The surface that this antibody Fv covered lay on the integration host factor-like helix-two turn-helix domain-containing protein from Rhodococcus. It took in a loop and helix near the N-terminus, a central loop, and a partly helical C-terminal stretch bearing aromatic side chains. All structures and outcomes here were computed, with nothing measured in an assay.

Target sequence: MARARMLQQLKASQIGVRDVLDAADRDEILARIKVVDLMKSLPGVGPVGAQRLLDGIGIDSARRLGGLRARQRQQLIDATTYPIQWRKKFR

Starting design: VH: QVQLVQSGAEVKKPGSSVKVSCKASGYYFTSFYISWVRQAPGQGLEWIGGIVPYNGGTNYNAKFQGRVTITVDKSTTTAYMELSSLRSEDTAVYFCARHGNHALIPGMDVWGQGTTVTVSS VL: DIQMTQSPSSLSASVGDRVTITCKASQSIGNNLAWYQQKPGKAPKFLIYAASNRASGVPDRFSGSGSGTDFTLTISSLQPEDFATYFCQQGYSMTYTFGQGTKLEIK

The two are predicted to dock like this:
């Protein structure tokens, strides 16, 4: 229920990846979401796009949100919020 | 339901400043980058700069560096663009626009209605 | 800055026509290209992202193609509501730039 609602909000661009990750810190159901499935919930991202994004930042597609280390979490947020050229400026 | 609503039209004298507001609603304000774009009468679109509301980080088009300041107020979910030392060629419609939350989407998915700024003596 | 050059600057067409608008970047931008539709007195409307993906609510008759430097927007069968100005925009560099626009008029 909360999982489906949050992923729908992400697809509709009502919330960002950071918001889902923050919620996953407090909800074990959200923490078990695979990072690849989170990426596929972004508008215009399919299986290929999701895999390419995760490969570019070095996160295993089977990793779950609750298993992201702090550095990986920030890399995922940056990659899904800012163009790659801008991430150096806004870190 | 995602919406950006801008402040009303302004008439300004050369040498003065203008500050345009952009009130966001229907989404988590801090999660989406906001840009400002202008359009002079009969002309194309020109990107002015933008801001990351989460941390206040800004990026400006070099053409406007030194005359423009972009800010946010997180508590009111409002972005602002202030342009100083106004000239007649700054007469334009000024838009705020939000960027999608995806590094592979190089586009502004929601736009404000525009604010006409007229600079005349 | 990356220059974005659109062709043609304007064209006339009839309802039902197939229309092609091109956009050329001064350097490779991969697929970091968006298209916008703008009607007089209105804000631009998000149409195409990542060169080829339709934004939410955009009809099937709109399609985008290309990568690198050469990009195309195609409207397969013009409708009365499609008469507007179209802009491409690169999102590759730290300074976003737009094409000069293509005005599509009714014949």
């Amino acid at each position: 229920m909360a999982r489906a609602r949050m992923l729908q909000q992400l697809k509709a661009s009502q919330i960002g990846v950071r918001d889902v990750l923050d919620a996953a810190d407090r909800d074990e159901i959200l923490a078990r979401i695979k990072v690849v499935d989170l990426m596929k919930s972004l508008p215009g991202v399919g299986p290929v796009g999701a895999q390419r994004l995760l490969d570019g930042i070095g996160i295993d597609s089977a990793r779950r949100l609750g298993g992201l280390r702090a550095r990986q979490r920030q890399q995922l947020i940056d990659a899904t919020t800012y163009p790659i050229q801008w991430r150096k400026k806004f870190r | 339901q995602v919406q950006l609503v801008q402040s009303g039209a302004e008439v300004k004298k050369p040498g003065s400043s203008v500050k345009v507001s952009c009130k966001a609603s229907g989404y988590y304000f801090t999660s989406f980058y906001i840009s400002w774009v202008r359009q002079a009468p009969g002309q194309g679109l020109e990107w002015i700069g933008g801001i990351v509301p989460y941390n206040g980080g800004t990026n400006y088009n070099a053409k406007f560096q030194g005359r423009v300041t972009i800010t946010v107020d997180k508590s009111t979910t409002t972005a602002y663009m202030e342009l100083s030392s106004l000239r007649s060629e700054d007469t334009a419609v000024y838009f705020c626009a939000r960027h999608g939350n995806h590094a592979l989407i190089p586009g502004m998915d929601v736009w404000g209605q525009g604010t006409t700024v007229t600079v005349s003596s | 800055d990356i220059q974005m050059t659109q062709s043609p600057s304007s064209l006339s067409a009839s309802v039902g026509d197939r229309v092609t608008i091109t956009c050329k970047a001064s350097q490779s931008i991969g697929n970091n290209l968006a298209w916008y539709q703008q009607k007089p007195g209105k804000a631009p409307k998000f149409l195409i992202y990542a060169a080829s993906n339709r934004a939410s609510g955009v009809p099937d008759r709109f399609s985008g193609s290309g990568s690198g430097t050469d990009f195309t927007l195609t409207i397969s069968s013009l409708q009365p509501e499609d008469f507007a100005t179209y802009f491409c925009q690169q999102g590759y560099s730290m300074t976003y730039t737009f094409g000069q626009g293509t005005k599509l008029e009714i014949k």

Binder residues carry HC or LC for the heavy or light chain, and residues without a prefix belong to the target. Numbering is sequential along each chain. Each step was compared with the parent sequence, meaning the best design up to that point.

The HC Y28S variant was predicted to be a far better binder of the target than the parent sequence. In CDR-H1, the tyrosine had rested against Ile15 and Asp19 while its backbone hydrogen-bonded to that of Gln14. Serine kept the backbone bond and the Ile15 contact, and added a hydrogen bond to Asp19. A small hydroxyl side chain probably suited that carboxylate better than a bulky ring. The swap was carried forward.

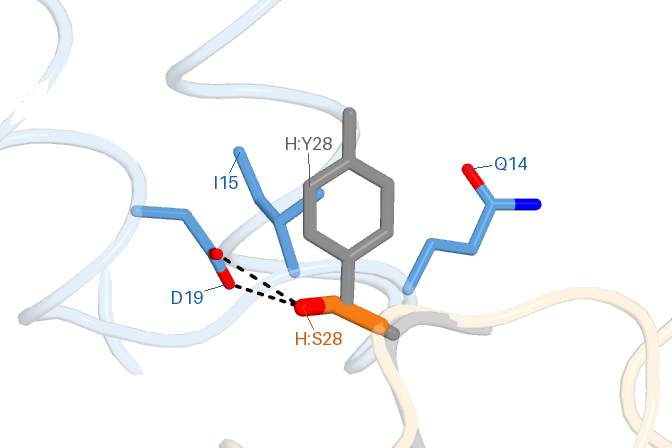
HC Y28S, with the old side chain gray, the new one orange, and target Gln14, Ile15 and Asp19 blue. In every panel, a dashed line is a polar contact in that particular model; a bond that most other predictions lack is treated as absent in the text.

For the HC Y33A variant, predicted affinity improved. This CDR-H1 tyrosine had leaned on Trp86, whereas alanine touched both Tyr82 and Trp86. HC Val52 gained contact with Trp86 and HC His99 with Pro83, although LC Met94 and LC Tyr96 lost Trp86. Removing the ring may have let the target's aromatic stretch settle closer to the heavy chain. The swap was kept.

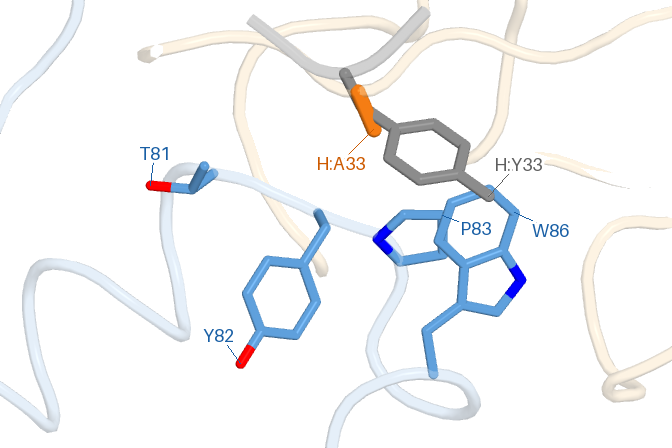
HC Y33A beside target Tyr82, Pro83 and Trp86.

HC A103L, compared with the parent sequence, produced about equivalent modelled binding. The CDR-H3 alanine had shared a backbone hydrogen bond with Ala79. Leucine lay against Ala79 without that bond and reached Leu53, which HC Leu104 in turn lost. The exchange seemed to cancel out, and alanine stayed.

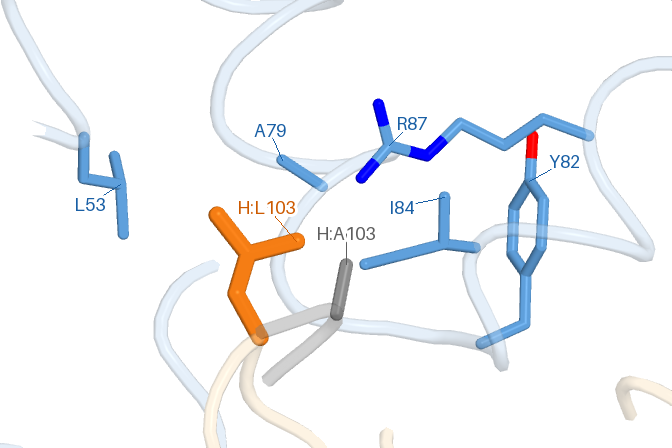
HC A103L with target Leu53, Ala79 and Ile84.

With HC H99L and LC Y92H made together, recognition of the target was expected to improve. In CDR-H3, leucine kept the histidine's contact with Trp86 but gave up Pro83. In CDR-L3, the tyrosine had only grazed Gln85, and the new histidine hydrogen-bonded to it through its backbone. HC Thr30 also gained a bond to Arg18, LC Met94 reached Lys88, and LC Tyr96 regained Trp86 as HC Ala33 lost it. Neither swap could be credited alone, and both entered the parent sequence.

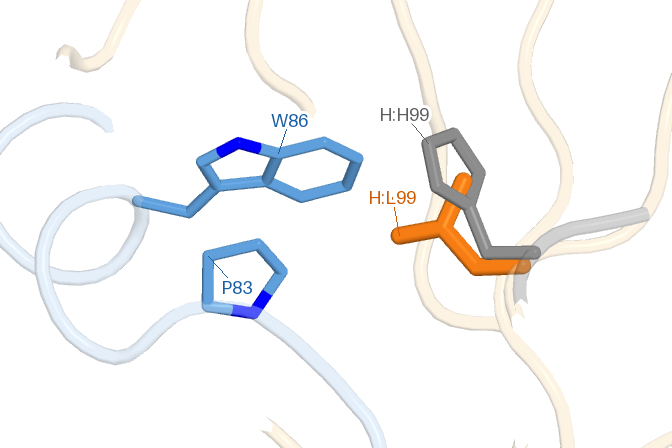
HC H99L next to target Pro83 and Trp86.

For HC L104W, the computed call was no real difference. Tryptophan kept this CDR-H3 position on Leu53 and extended to Val45. However, HC His102 lost Leu42 and Val45, and HC Ala103 lost its bond to Ala79. The larger ring apparently gained at its neighbours' expense, and it was not adopted.

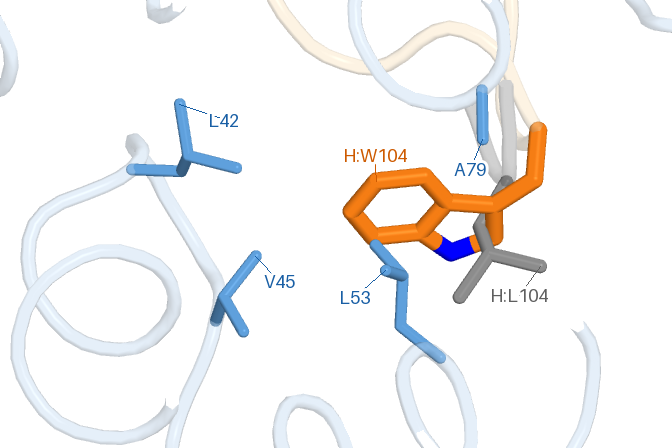
HC L104W among target Leu42, Val45, Leu53 and Ala79.

The HC N59D variant was predicted to be a worse binder than the parent sequence. The CDR-H2 asparagine had touched both Trp86 and Lys89. Aspartate formed a salt bridge with Lys89 but left Trp86, and elsewhere HC Thr30 lost its bond to Arg18. The ion pair may not have repaid the cost of stripping water from a carboxylate. Asparagine was retained.

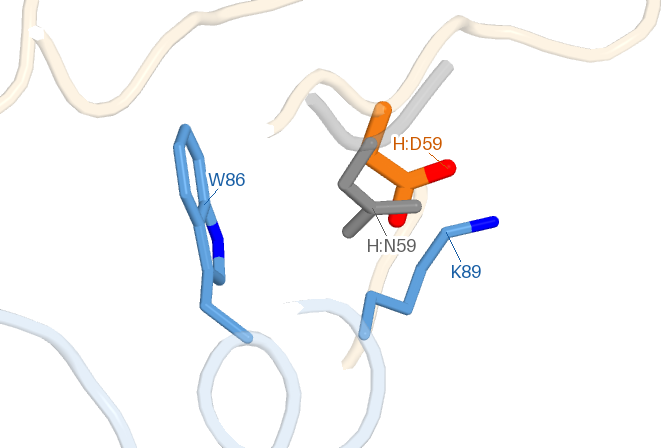
HC N59D beside target Trp86 and Lys89.

For the variant with HC S31G and HC F32P, predicted affinity declined steeply. The serine had hydrogen-bonded to Asp19, and the phenylalanine had covered Ser13, Ile15 and Gly16. Their replacements merely brushed Thr81, so CDR-H1 lost much of its hold on the N-terminal patch. Glycine and proline could also have altered the loop's shape. Their effects could not be separated, and both were dropped.

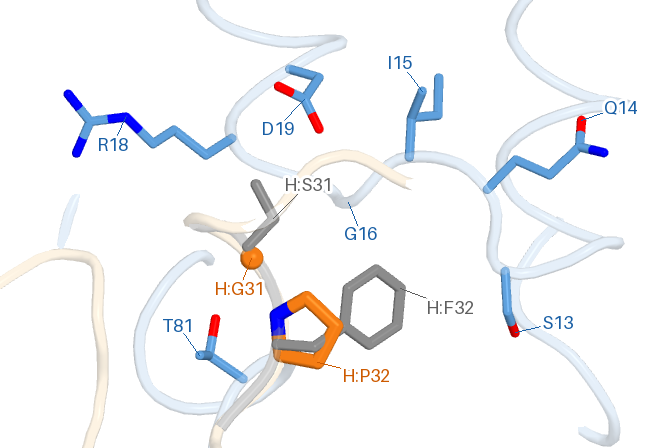
HC S31G and HC F32P with target Ser13, Ile15, Gly16, Asp19 and Thr81.

HC S28D, set against the parent sequence, produced looser modelled binding. The serine's bonds to Gln14 and Asp19 disappeared, along with its Ile15 contact, and the new carboxylate sat close to that of Asp19. Repulsion between like charges was the likely cause, suggesting that small size alone was not enough here. Serine stayed.

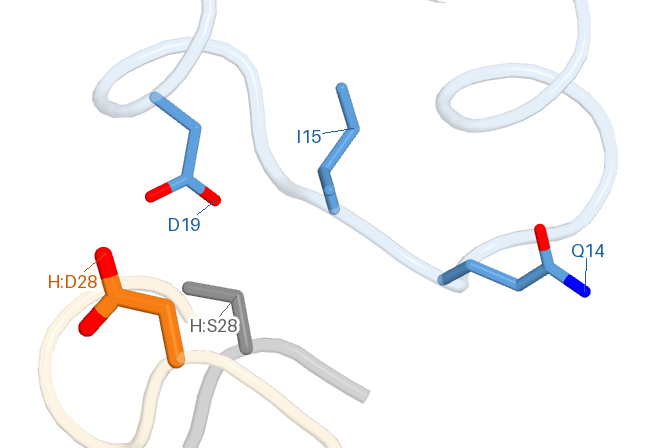
HC S28D near target Gln14, Ile15 and Asp19.

With HC V52W and HC N101Y in place, recognition of the target was expected to deteriorate sharply. In CDR-H2, valine had nestled among Tyr82, Trp86 and Phe90. Tryptophan added Thr81 and a hydrogen bond to Tyr82 but lost Trp86. In CDR-H3, tyrosine traded the asparagine's bond to the Ile15 backbone for contact with Pro43. Crowding, the lost polar anchor or both might have been responsible, and neither swap was kept.

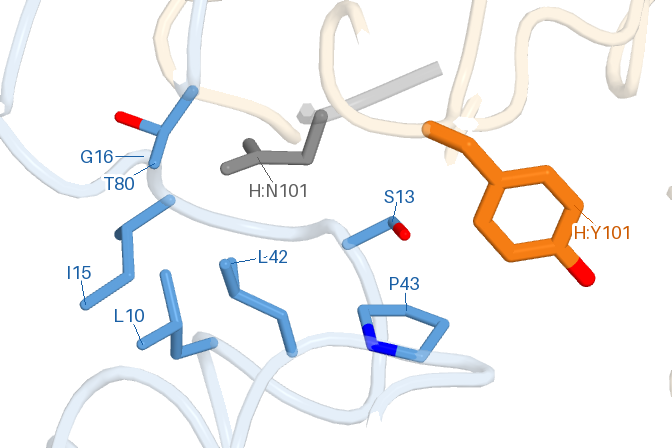
HC N101Y with target Ile15, Leu42 and Pro43.

For HC N59Y, the computed call was worse. Tyrosine lay against Trp86 and hydrogen-bonded to its backbone but no longer touched Lys89, while HC Val52 lost Phe90. Both replacements at this position had thus kept only one of the asparagine's partners, which suggested that spanning Trp86 and Lys89 mattered. The parent sequence stood.

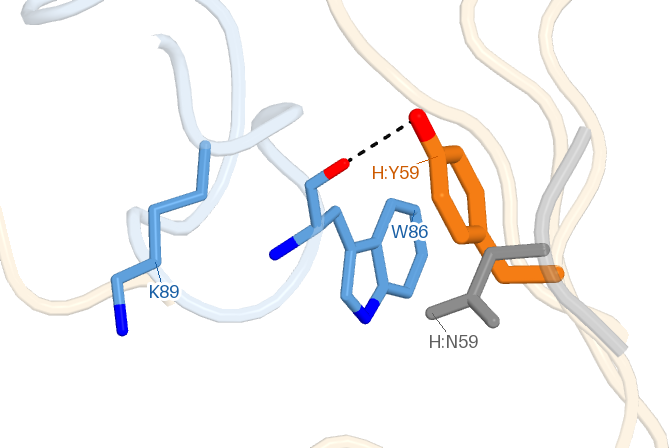
HC N59Y beside target Trp86 and Lys89.

The HC H102A variant was predicted to be about as good a binder as the parent sequence. The CDR-H3 histidine had touched Leu42, Val45 and Thr80 and bonded to the Pro43 backbone. Alanine made no lasting contact, and HC Ala103 lost its bond to Ala79. The contacts did not explain why this cost so little. Histidine remained.

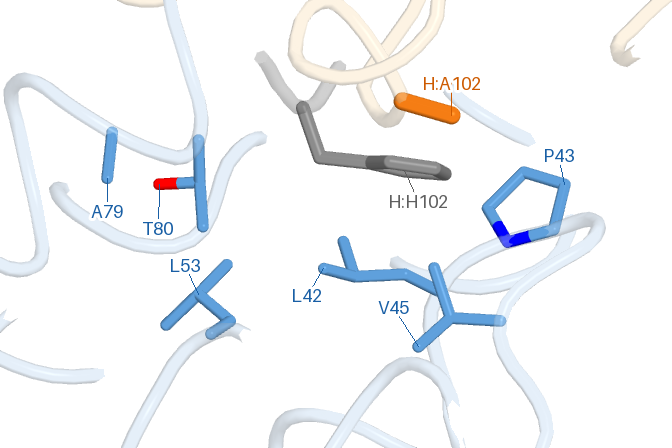
HC H102A among target Leu42, Pro43, Val45 and Thr80.

For the variant with HC S31H and HC G50I, predicted affinity fell a long way. Histidine rested on Gly16 in place of the serine's bond to Asp19, and HC Thr30 lost Arg18. In CDR-H2, isoleucine pressed on Trp86, which glycine had hardly reached, but HC Val52 lost that ring. New CDR-L3 backbone bonds to Gln85 and Trp86 evidently did not compensate. Either swap could have done the damage, and both were set aside.

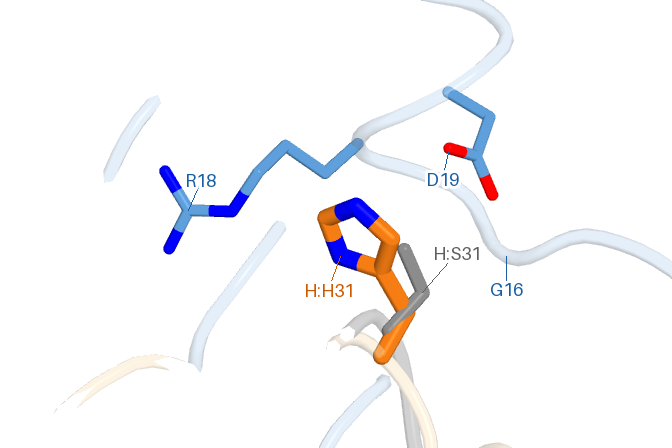
HC S31H near target Gly16, Arg18 and Asp19.

LC H92L gave looser modelled binding than the parent sequence. Leucine preserved the backbone bond to Gln85, so the local contacts offered no explanation. The losses appeared at HC Tyr54, which parted from Ile77, Asp78 and Thr81, perhaps reflecting a shift in how the Fv sat. Histidine was retained.

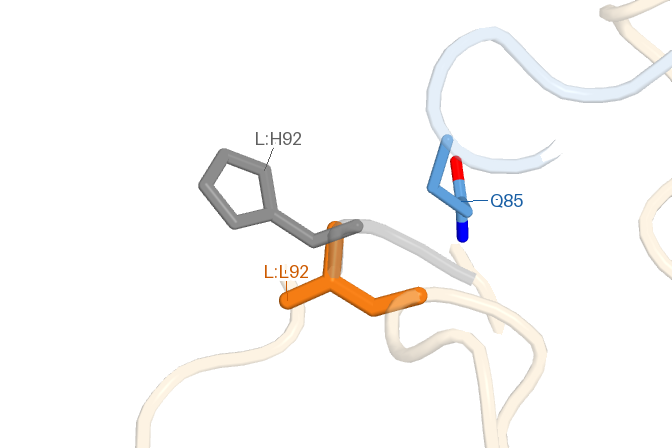
LC H92L next to target Gln85.

With HC S31Y and HC A103W combined, recognition of the target was expected to deteriorate greatly. Tyrosine spread over Arg18, Asp19 and Thr81 without the serine's hydrogen bond. Tryptophan reached Val45, Leu53 and Thr80 but gave up Ala79, and HC Tyr54 lost Ile77 and Asp78. Every pair that removed HC Ser31 had fared far worse, which implicated its bond to Asp19 without isolating it. The pair was dropped.

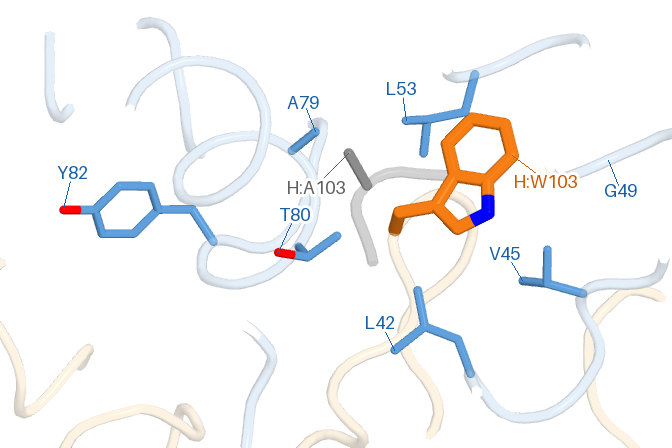
HC A103W with target Val45, Leu53, Ala79 and Thr80.

For HC I105W, the computed call was essentially no change. This CDR-H3 isoleucine had only skimmed Pro43, and tryptophan found no stable partner, while HC Ala103 again lost its bond to Ala79. The position seemed peripheral, and isoleucine stayed.

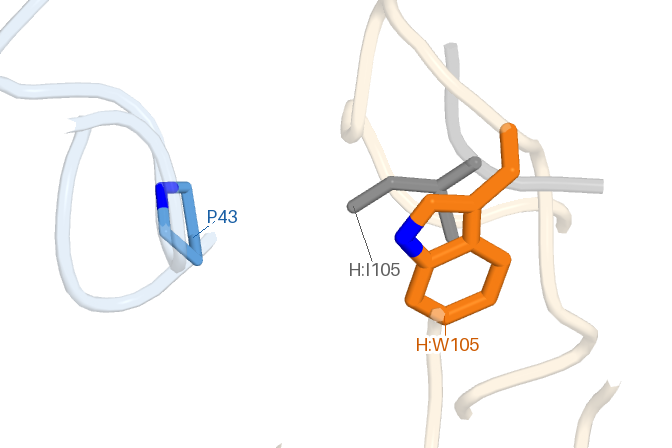
HC I105W beside target Pro43.

The HC I105Y variant was predicted to bind about as well as the parent sequence. Tyrosine exchanged the glancing contact with Pro43 for equally light ones with Gly44 and Arg52. Nearby, HC His102 shifted from Leu42 and Val45 onto Pro43. This part of the loop appeared able to rearrange at little cost, and the swap was not carried forward.

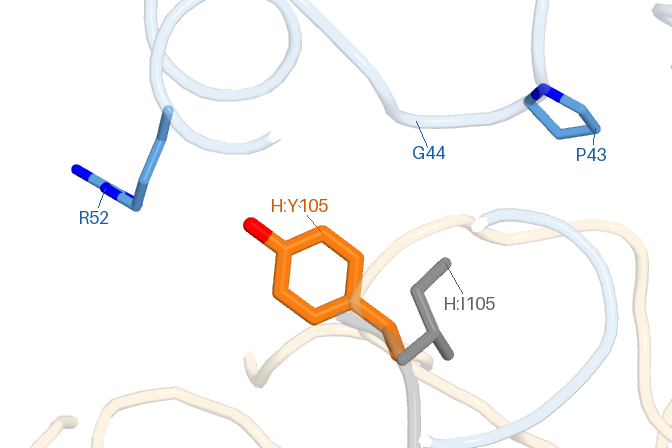
HC I105Y near target Pro43, Gly44 and Arg52.

For the HC D109K variant, predicted affinity declined. The aspartate at the base of CDR-H3 had scarcely met Ser13, whereas lysine hydrogen-bonded to it, and LC Met94 lost Lys88. These contacts did not clearly account for the result. Reversing the charge might have unsettled the loop base near HC Arg98. Aspartate was retained.

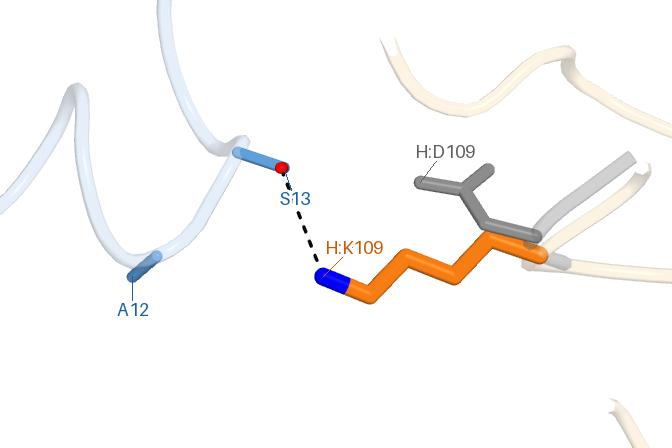
HC D109K with target Ala12 and Ser13.

The best design of the series carried HC Y28S, HC Y33A, HC H99L and LC Y92H. It was predicted to bind far better than the start, with a confidently modelled interface.

Final design: VH: QVQLVQSGAEVKKPGSSVKVSCKASGYSFTSFAISWVRQAPGQGLEWIGGIVPYNGGTNYNAKFQGRVTITVDKSTTTAYMELSSLRSEDTAVYFCARLGNHALIPGMDVWGQGTTVTVSS VL: DIQMTQSPSSLSASVGDRVTITCKASQSIGNNLAWYQQKPGKAPKFLIYAASNRASGVPDRFSGSGSGTDFTLTISSLQPEDFATYFCQQGHSMTYTFGQGTKLEIK

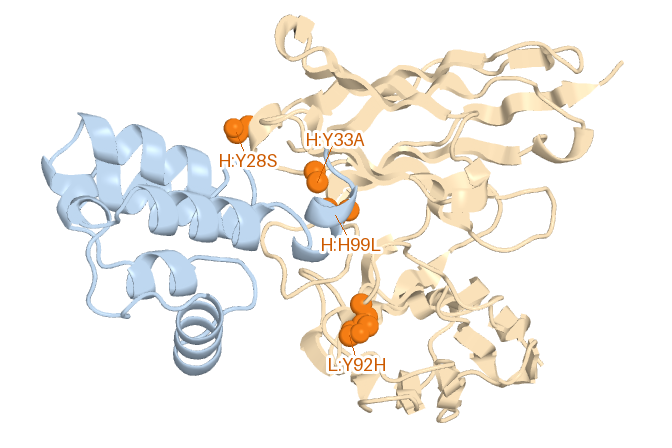
The whole final complex, with the target pale blue, the binder pale orange and the side chains that differ from the start as orange spheres.

On the target's N-terminal patch, the predictions favored small, neutral hydrogen-bond donors facing Asp19: HC Ser28 and, on the evidence of paired swaps, HC Ser31. They also favored designs that kept the ring of HC Phe32 over the adjoining loop and the amide of HC Asn101 on the Ile15 backbone, though neither was tested alone. Around Tyr82, Trp86 and Phe90, the preferred designs had compact or aliphatic residues, most clearly HC Ala33, alongside HC Gly50, HC Val52 and HC Leu99. HC Asn59 was preferred between Trp86 and Lys89, and LC His92 beside Gln85.

The predictions argued against an acid or a tyrosine at HC 28 or HC 59, leucine at LC 92 and lysine at HC 109. Single swaps from HC 102 to HC 105 made little difference, so extra hydrophobic bulk there offered no predicted gain.